Fitting an antibody Fv to the UPF0297 protein HMPREF9709_00909

Our starting design is an antibody Fv that sits across helices and loops of its target, the UPF0297 protein HMPREF9709_00909 from the Terrabacteria group. Every structure here is a computed model, and every binding outcome is a prediction rather than a measurement.

Target: MNCDKTSIFDLKVLRQELIMISINEVIKAIEERGYNPTSQLIGYLLSGDPTYITSYKDARKKIAKFSREEVLMAIINGYLGR

Starting design: VH: QVQLVQSGAEVKKPGSSVKVSCKASGGTFNSNFFSWVRQAPGQGLEWMGWINPSNGTTNYAQKFQGRVIITADESSNTAYMELNSLKSEDTAVYYCAKELKVPLDDDGVRPLYIPDIWGQGTMVTVSS VL: DIVLTQTPLSLPVSLGDQASISCRSSQSLDGLGLIDGFHWYLQKPGQSPKLLIYKVSDRASGVPDRFSGSGSGTDFTLKISRVEAEDLGVYFCSQNNVFLPTTFGAGTKLELK

Predicted structure:
Amino acid sequence: MNCDKTSIFDLKVLRQELIMISINEVIKAIEERGYNPTSQLIGYLLSGDPTYITSYKDARKKIAKFSREEVLMAIINGYLGR
Amino acid sequence: QVQLVQSGAEVKKPGSSVKVSCKASGGTFNSNFFSWVRQAPGQGLEWMGWINPSNGTTNYAQKFQGRVIITADESSNTAYMELNSLKSEDTAVYYCAKELKVPLDDDGVRPLYIPDIWGQGTMVTVSS
Amino acid sequence: DIVLTQTPLSLPVSLGDQASISCRSSQSLDGLGLIDGFHWYLQKPGQSPKLLIYKVSDRASGVPDRFSGSGSGTDFTLKISRVEAEDLGVYFCSQNNVFLPTTFGAGTKLELK
């Protein structure tokens, strides 16, 4: 039996969930500042410029810890119920 | 004072490629976007795309998708635009422009990118 | 794509005249910060374009106060209160944002009668 293979799969699922938790924290911080989360996230994802995202509660740093590809994947999977 | 100096005029045959350079001097290269805009003789301005030199992110106009490649070299403070599969209708002056980042809100969010500083233009003539 | 339609395409003037140039967008620029991406450029003969007005109404550095911009929704206007010889050239409206391709109006040539 291959416990390393099973552990690698579990880590990928955990990482995806941690990314989604971080995205939700970023969205909440954007809303608490009175900004539009759709406008900021799309601006960041399309431009690669993290300054589209508020720095409030470290939201800019939190979103920038992941690649834009990972962030987009997490958003799409959340929409699809995955 | 920031200046953008472009490479010299070029004469090309249909089906070939051209690569225009845009060297920035007197300012910071990687904190702003660079865009490319062309102007055919007697015509208006046509946006081709932009690059974020800090991470290489590009955005191309749909008309040029698949034919245009915009790159940046931080070490030389130079942006490049390469246009492939040239046609006679690609005859134009090609401008680079530096888009300055201006924050719209107190904590620096929603930057406004304003094409502010333009190069002198590079005439590219495509003829058989 | 947002289409910007400028009128007139040619504007003959005498020096000292008031001039008015219109730009209409195919979509409203209200909301989502799109209106902040509306600008005016002047291209003098043999020169590259120069930023004149940004964010609808803000004058760029060194632009005299005889230039003013206004507008909202789909309708935007550039006014010159007293045209001087250095004002002659082609004026372009533009819009840019991260969602849509940057677009320009076709230009308005301000020229002597």

Binder residues are marked HC for the heavy chain or LC for the light chain, and unmarked residues belong to the target. Numbering is sequential along each chain.

HC Phe33 in CDR-H1, with HC Trp50 and HC Thr57 in CDR-H2, rests against Ser47. HC Thr57 also hydrogen-bonds to Arg68, while HC Asn52 and HC Asn55 bond to the backbone of Ser47 and Gly48, respectively.

In CDR-H3, HC Lys101 and HC Tyr113 engage Asp49, and HC Pro111 lies against Tyr52. HC Asp105, HC Asp107 and HC Val109 gather around Tyr35, with HC Asp107 also forming a salt bridge to Arg33. In CDR-L3, LC Val98 touches Gly43 and Leu46, and LC Phe99 touches Ile42.

Each step makes three changes to the parent, the best design so far, so its outcome belongs to the whole set.

Step 1. In your view, does changing HC phenylalanine 33 to tyrosine, HC threonine 57 to glutamate and HC proline 111 to isoleucine push predicted affinity up or down?

Prediction: Down. Glutamate looks like a natural partner for Arg68, but the variant has no reliable placement that could show such a pairing. Larger side chains may fit poorly against Ser47 and Tyr52.

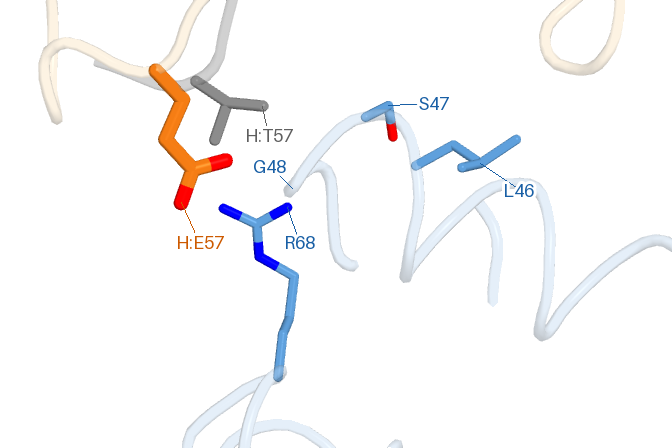
HC threonine 57 to glutamate, overlaid on the parent's pose near Ser47 and Arg68, with the old side chain gray, the new one orange and target residues blue. Here and below, any dashes link polar atoms that lie close in one sampled model; the discussion ignores those that don't recur across predictions.

Step 2. Does changing HC phenylalanine 33 to leucine, HC asparagine 52 to threonine and HC aspartate 107 to methionine compromise modelled recognition of the target?

Prediction: Yes, recognition is compromised. The new contacts are uncertain, but uncharged methionine cannot keep the salt bridge to Arg33, and the shorter threonine may not reach the backbone of Ser47.

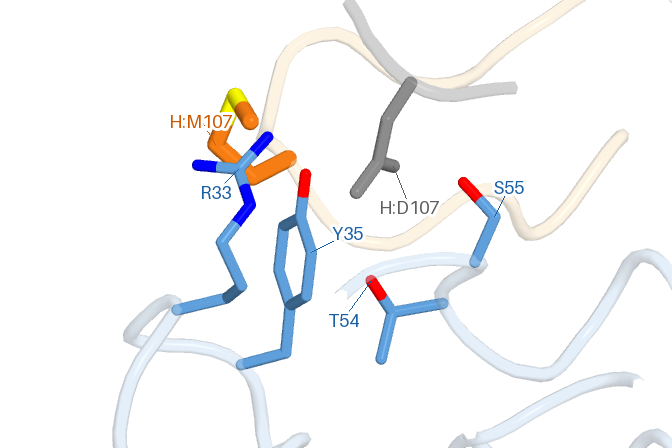
HC aspartate 107 to methionine, overlaid on the parent's pose near Arg33, Tyr35 and Thr54.

Step 3. Does changing HC tryptophan 50 to arginine, HC threonine 57 to asparagine and HC aspartate 105 to asparagine leave predicted affinity intact?

Prediction: No, affinity drops. The parent uses these positions to touch Ser47, Arg68 and Tyr35. Trading a broad ring for a flexible, charged chain may cost packing at Ser47, though the model is too unsettled to tell.

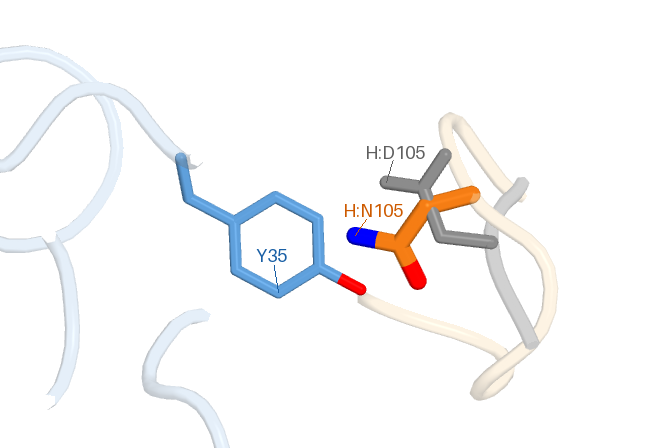
HC aspartate 105 to asparagine, overlaid on the parent's pose beside Tyr35.

Step 4. Tell me whether changing HC tryptophan 50 to leucine, HC threonine 57 to serine and HC aspartate 107 to valine gains or loses predicted affinity.

Prediction: It loses affinity. Both changed side chains at Ser47 shrink, and valine can neither pair with Arg33 nor offer side-chain hydrogen bonds to Tyr35 and Thr54. Either loss could matter, and no dependable arrangement emerges.

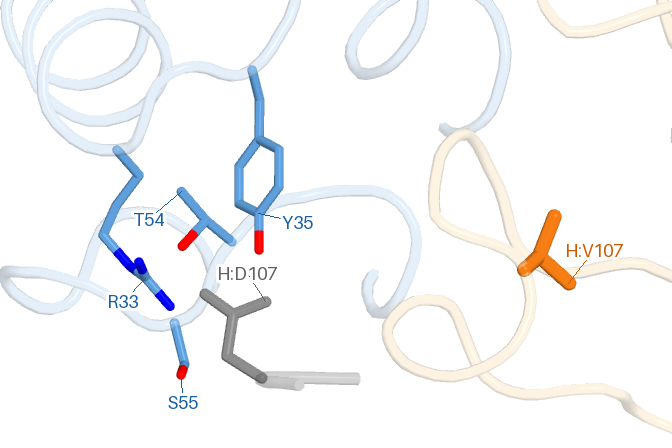
HC aspartate 107 to valine, overlaid on the parent's pose near Arg33, Tyr35 and Thr54.

Step 5. Is changing HC glycine 108 to serine, HC arginine 110 to lysine and HC tyrosine 113 to tryptophan an upgrade over the parent for predicted binding?

Prediction: No, it's a downgrade. In the parent, the first two only graze the surface around Thr51, while the tyrosine hydrogen-bonds to Asp49. The variant's fit is unclear, but it may miss the tyrosine's hydroxyl or the glycine's flexibility.

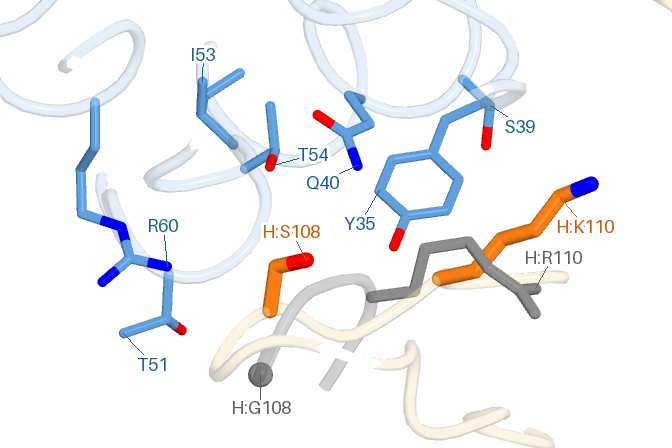
HC arginine 110 to lysine and HC glycine 108 to serine, near Tyr35, Ser39 and Thr51.

Step 6. Which way would you expect affinity to move on changing HC tryptophan 50 to serine, HC threonine 57 to tyrosine and HC valine 109 to histidine?

Prediction: Down. Serine gives up the large ring against Ser47, and histidine may be too bulky where valine meets Tyr35 and Thr54. Both ideas rest on the parent, since the variant cannot be placed with confidence.

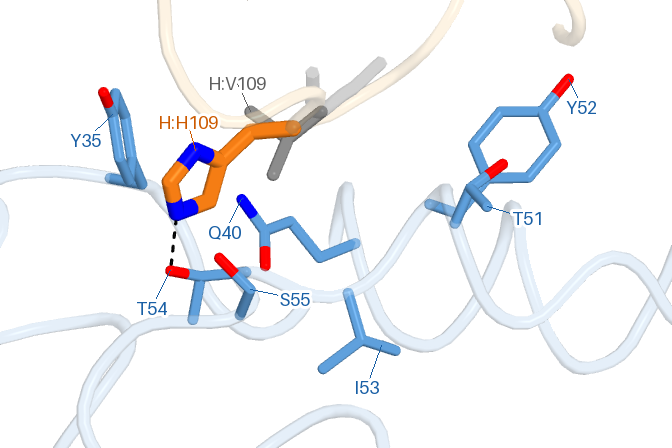
HC valine 109 to histidine, near Tyr35, Gln40 and Thr54.

Step 7. Does changing HC lysine 101 to arginine, HC valine 109 to leucine and LC phenylalanine 99 to leucine compromise modelled recognition?

Prediction: Yes, recognition suffers. The side chain facing Asp49 stays positive, and those facing Tyr35 and Ile42 stay hydrophobic. That suggests a problem of shape, but there are no trustworthy new contacts to locate it.

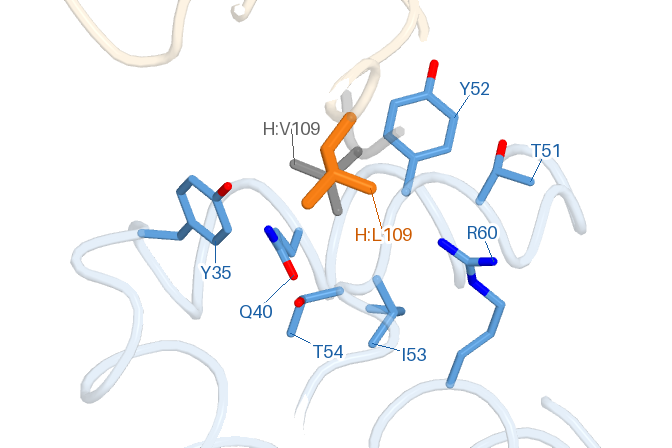
HC valine 109 to leucine, near Tyr35, Gln40 and Thr54.

Step 8. Does predicted affinity stay intact on changing HC aspartate 107 to tyrosine, HC valine 109 to isoleucine and HC proline 111 to alanine?

Prediction: No, it drops. CDR-H3 loses the charge that pairs with Arg33 and the rigid ring against Tyr52, while gaining bulk near Thr54. Any of these could unsettle the loop, whose new position is uncertain.

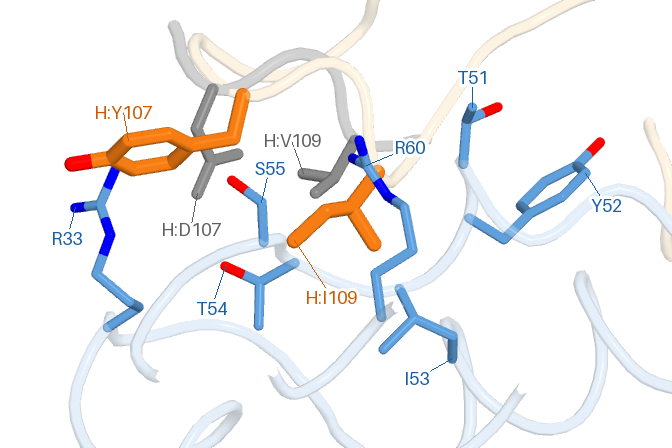
HC valine 109 to isoleucine and HC aspartate 107 to tyrosine, overlaid on the parent's pose near Arg33, Thr54 and Arg60.

Step 9. Tell me whether the binder gains or loses predicted affinity with HC asparagine 55 to serine, HC glycine 108 to valine and HC proline 111 to phenylalanine.

Prediction: It loses affinity. The amide that bonds to the backbone of Gly48 goes, and larger hydrophobic groups arrive where the parent meets Thr51 and Tyr52. Crowding is plausible, though no firm geometry confirms it.

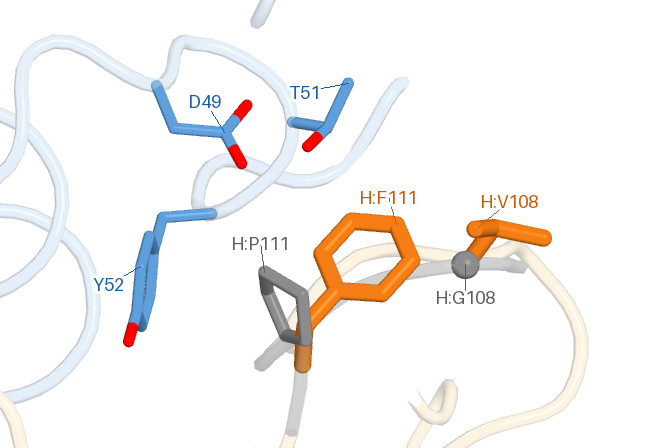
HC proline 111 to phenylalanine and HC glycine 108 to valine, near Asp49, Thr51 and Tyr52.

Step 10. Is changing HC asparagine 52 to glutamine, HC aspartate 105 to tyrosine and LC phenylalanine 99 to asparagine an upgrade for predicted binding?

Prediction: No, it's a downgrade, and the starting design is still the parent. With the variant's placement in doubt, we can only infer that a longer amide may misalign with Ser47, a ring may crowd Tyr35, or polar asparagine may suit Ile42 poorly.

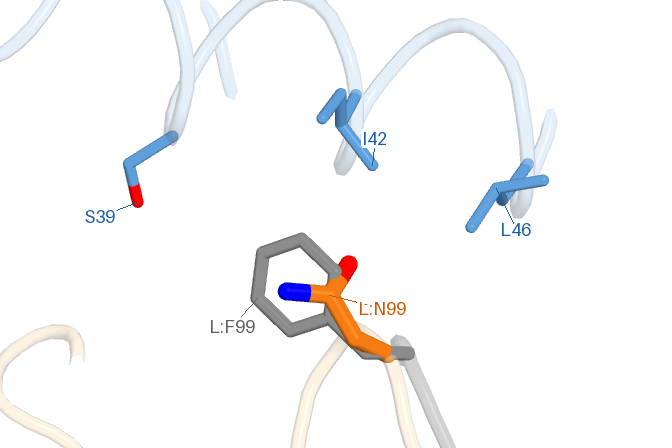
LC phenylalanine 99 to asparagine, overlaid on the parent's pose near Ser39, Ile42 and Leu46.

Step 11. Do you think changing HC lysine 101 to arginine, HC proline 111 to histidine and LC leucine 32 to phenylalanine pushes predicted affinity up or down?

Prediction: Up, and all three changes carry forward. HC His111 keeps the contact with Tyr52, adds Thr51 and hydrogen-bonds to Asp49, as a ring with polar nitrogens can. HC Arg101 bonds to Thr51 in place of lysine's salt bridge to Asp49. In CDR-L1, LC Phe32 makes no lasting contact, like the leucine before it.

Elsewhere, HC Arg110 settles against Tyr35 and LC Leu34 against Ser39, while HC Asp107 loses its bond to Thr54. HC Arg101 also appears in the unsuccessful step 7, so it does not guarantee a gain.

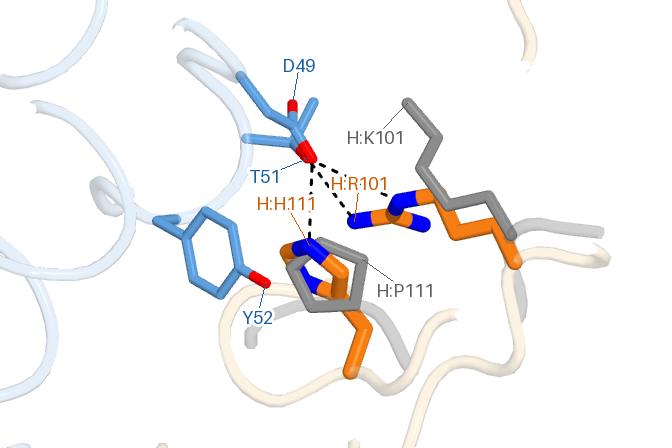
HC proline 111 to histidine and HC lysine 101 to arginine, near Asp49, Thr51 and Tyr52.

Step 12. Does changing HC aspartate 105 to lysine, HC tyrosine 113 to asparagine and LC phenylalanine 99 to tyrosine compromise modelled recognition?

Prediction: Yes, severely, so the parent stays. The changes reverse a charge beside Tyr35, shorten a hydrogen-bond partner of Asp49 and add a hydroxyl near hydrophobic Ile42 and Leu46. Each may contribute, but the model gives no clear fit to inspect.

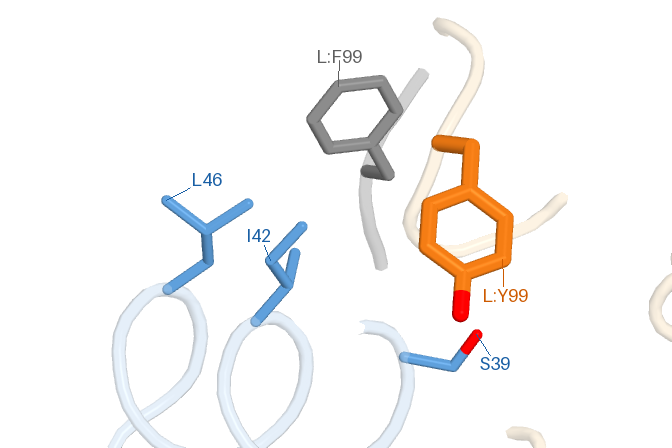
LC phenylalanine 99 to tyrosine, overlaid on the parent's pose near Ser39, Ile42 and Leu46.

Step 13. Does changing HC aspartate 107 to proline, LC leucine 34 to valine and LC valine 98 to leucine leave predicted affinity intact?

Prediction: No, affinity drops sharply, and the changes are discarded. Proline cannot reproduce the polar links to Arg33 and Tyr35, and it may distort the loop. Packing at Ser39 and Ser47 could also shift, but the new contacts are unresolved.

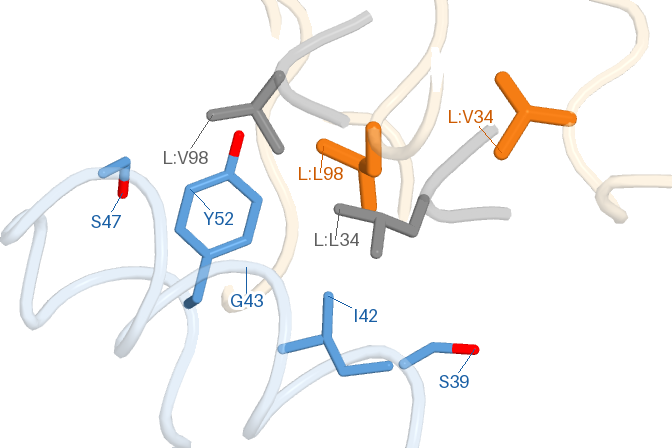
LC valine 98 to leucine and LC leucine 34 to valine, overlaid on the parent's pose near Ser39, Gly43 and Ser47.

Step 14. Tell me whether changing HC asparagine 55 to serine, HC valine 109 to alanine and LC valine 98 to isoleucine gains or loses predicted affinity.

Prediction: It gains affinity, and this variant becomes the parent. HC Ser55 rests against Gly48 where asparagine made a hydrogen bond, and LC Ile98 keeps the contact with Ser47. HC Ala109 lets go of Gln40 but still touches Tyr35 and Thr54.

Nearby, HC Asp107 now lies against Thr54, regains its bond there and adds one to the backbone of the target's Ser55. The smaller alanine may let the loop sit closer, although no variant tests it alone.

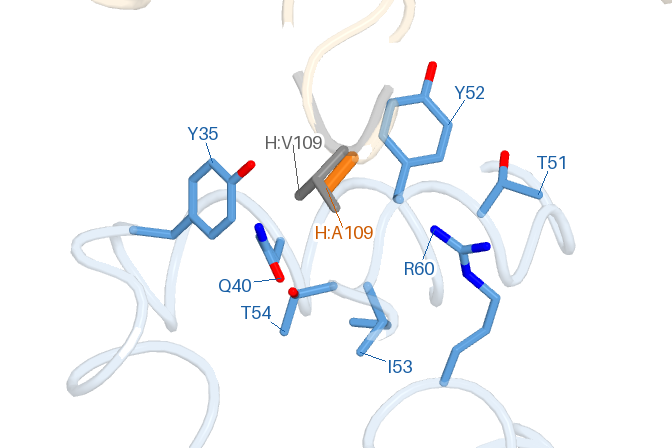
HC valine 109 to alanine, near Tyr35, Gln40 and Thr54.

Step 15. Is changing HC threonine 57 to serine, HC aspartate 107 to asparagine and LC phenylalanine 99 to tyrosine an upgrade over the parent for predicted binding?

Prediction: No, it's a large downgrade, and the parent stays. By now HC Asp107 forms salt bridges with Arg33 and Arg60, and asparagine copies its shape without its charge. The methyl lost near Ser47 or the hydroxyl added near Ile42 may also hurt. The variant's placement is too doubtful to separate these effects.

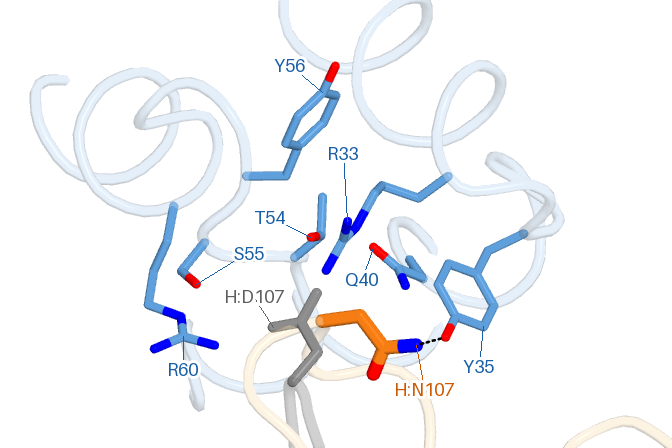
HC aspartate 107 to asparagine, near Arg33, Tyr35, Thr54 and Arg60.

Step 16. In your view, does changing HC asparagine 32 to serine, HC aspartate 107 to glutamate and HC isoleucine 114 to valine push predicted affinity up or down?

Prediction: Up, and the changes are kept. HC Glu107 retains the salt bridges to Arg33 and Arg60 and the bonds to Thr54 and the backbone of the target's Ser55. It gives up a bond to that serine's side chain and gains one to Tyr35, while HC Ala109 slips off Thr54. The longer acid may suit this site. HC Ser32 in CDR-H1 and HC Val114 in CDR-H3, like their predecessors, make no persistent contact, but they could help indirectly.

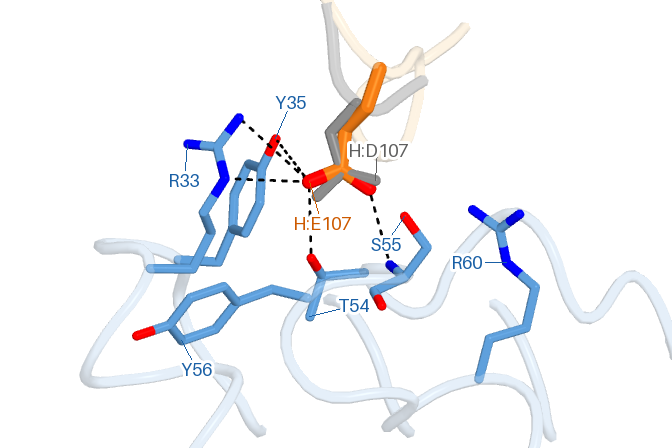
HC aspartate 107 to glutamate, near Arg33, Tyr35, Thr54 and Arg60.

The best design combines steps 11, 14 and 16. It is predicted to bind far better than the start, with moderate confidence in its modelled interface.

Final design: VH: QVQLVQSGAEVKKPGSSVKVSCKASGGTFNSSFFSWVRQAPGQGLEWMGWINPSSGTTNYAQKFQGRVIITADESSNTAYMELNSLKSEDTAVYYCAKELRVPLDDEGARHLYVPDIWGQGTMVTVSS VL: DIVLTQTPLSLPVSLGDQASISCRSSQSLDGFGLIDGFHWYLQKPGQSPKLLIYKVSDRASGVPDRFSGSGSGTDFTLKISRVEAEDLGVYFCSQNNIFLPTTFGAGTKLELK

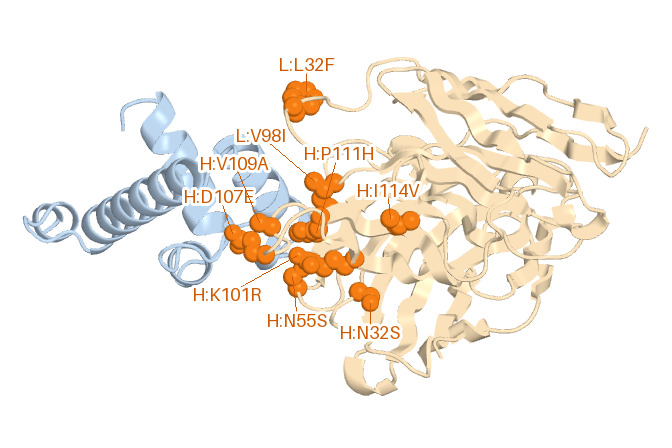
The final complex, with the target pale blue, the binder pale orange and the side chains that differ from the start as orange spheres.

So what does this target want from a binder? The predictions favor an acid at HC 107 that reaches Arg33 and Arg60 while hydrogen-bonding around Tyr35 and Thr54, supported by HC Asp105 at Tyr35 and HC Asp106 at Arg33. They favor a small side chain at HC 109, and rings that can donate hydrogen bonds at HC 111 and HC 113, serving both Asp49 and Tyr52.

Around Ser47, they favor keeping aromatic HC Phe33 and HC Trp50, with compact polar side chains at HC 52, HC 55 and HC 57 to bond to its backbone. Hydrophobic LC Leu34, LC Ile98 and LC Phe99 cover the helical stretch from Ser39 to Ser47.

The predictions go against every variant that removes the charge at HC 107, puts something larger than valine at HC 109, or replaces HC Trp50, HC Thr57, HC Gly108, HC Tyr113 or LC Phe99. Those are the changes to avoid first, bearing in mind that each is tested only alongside others.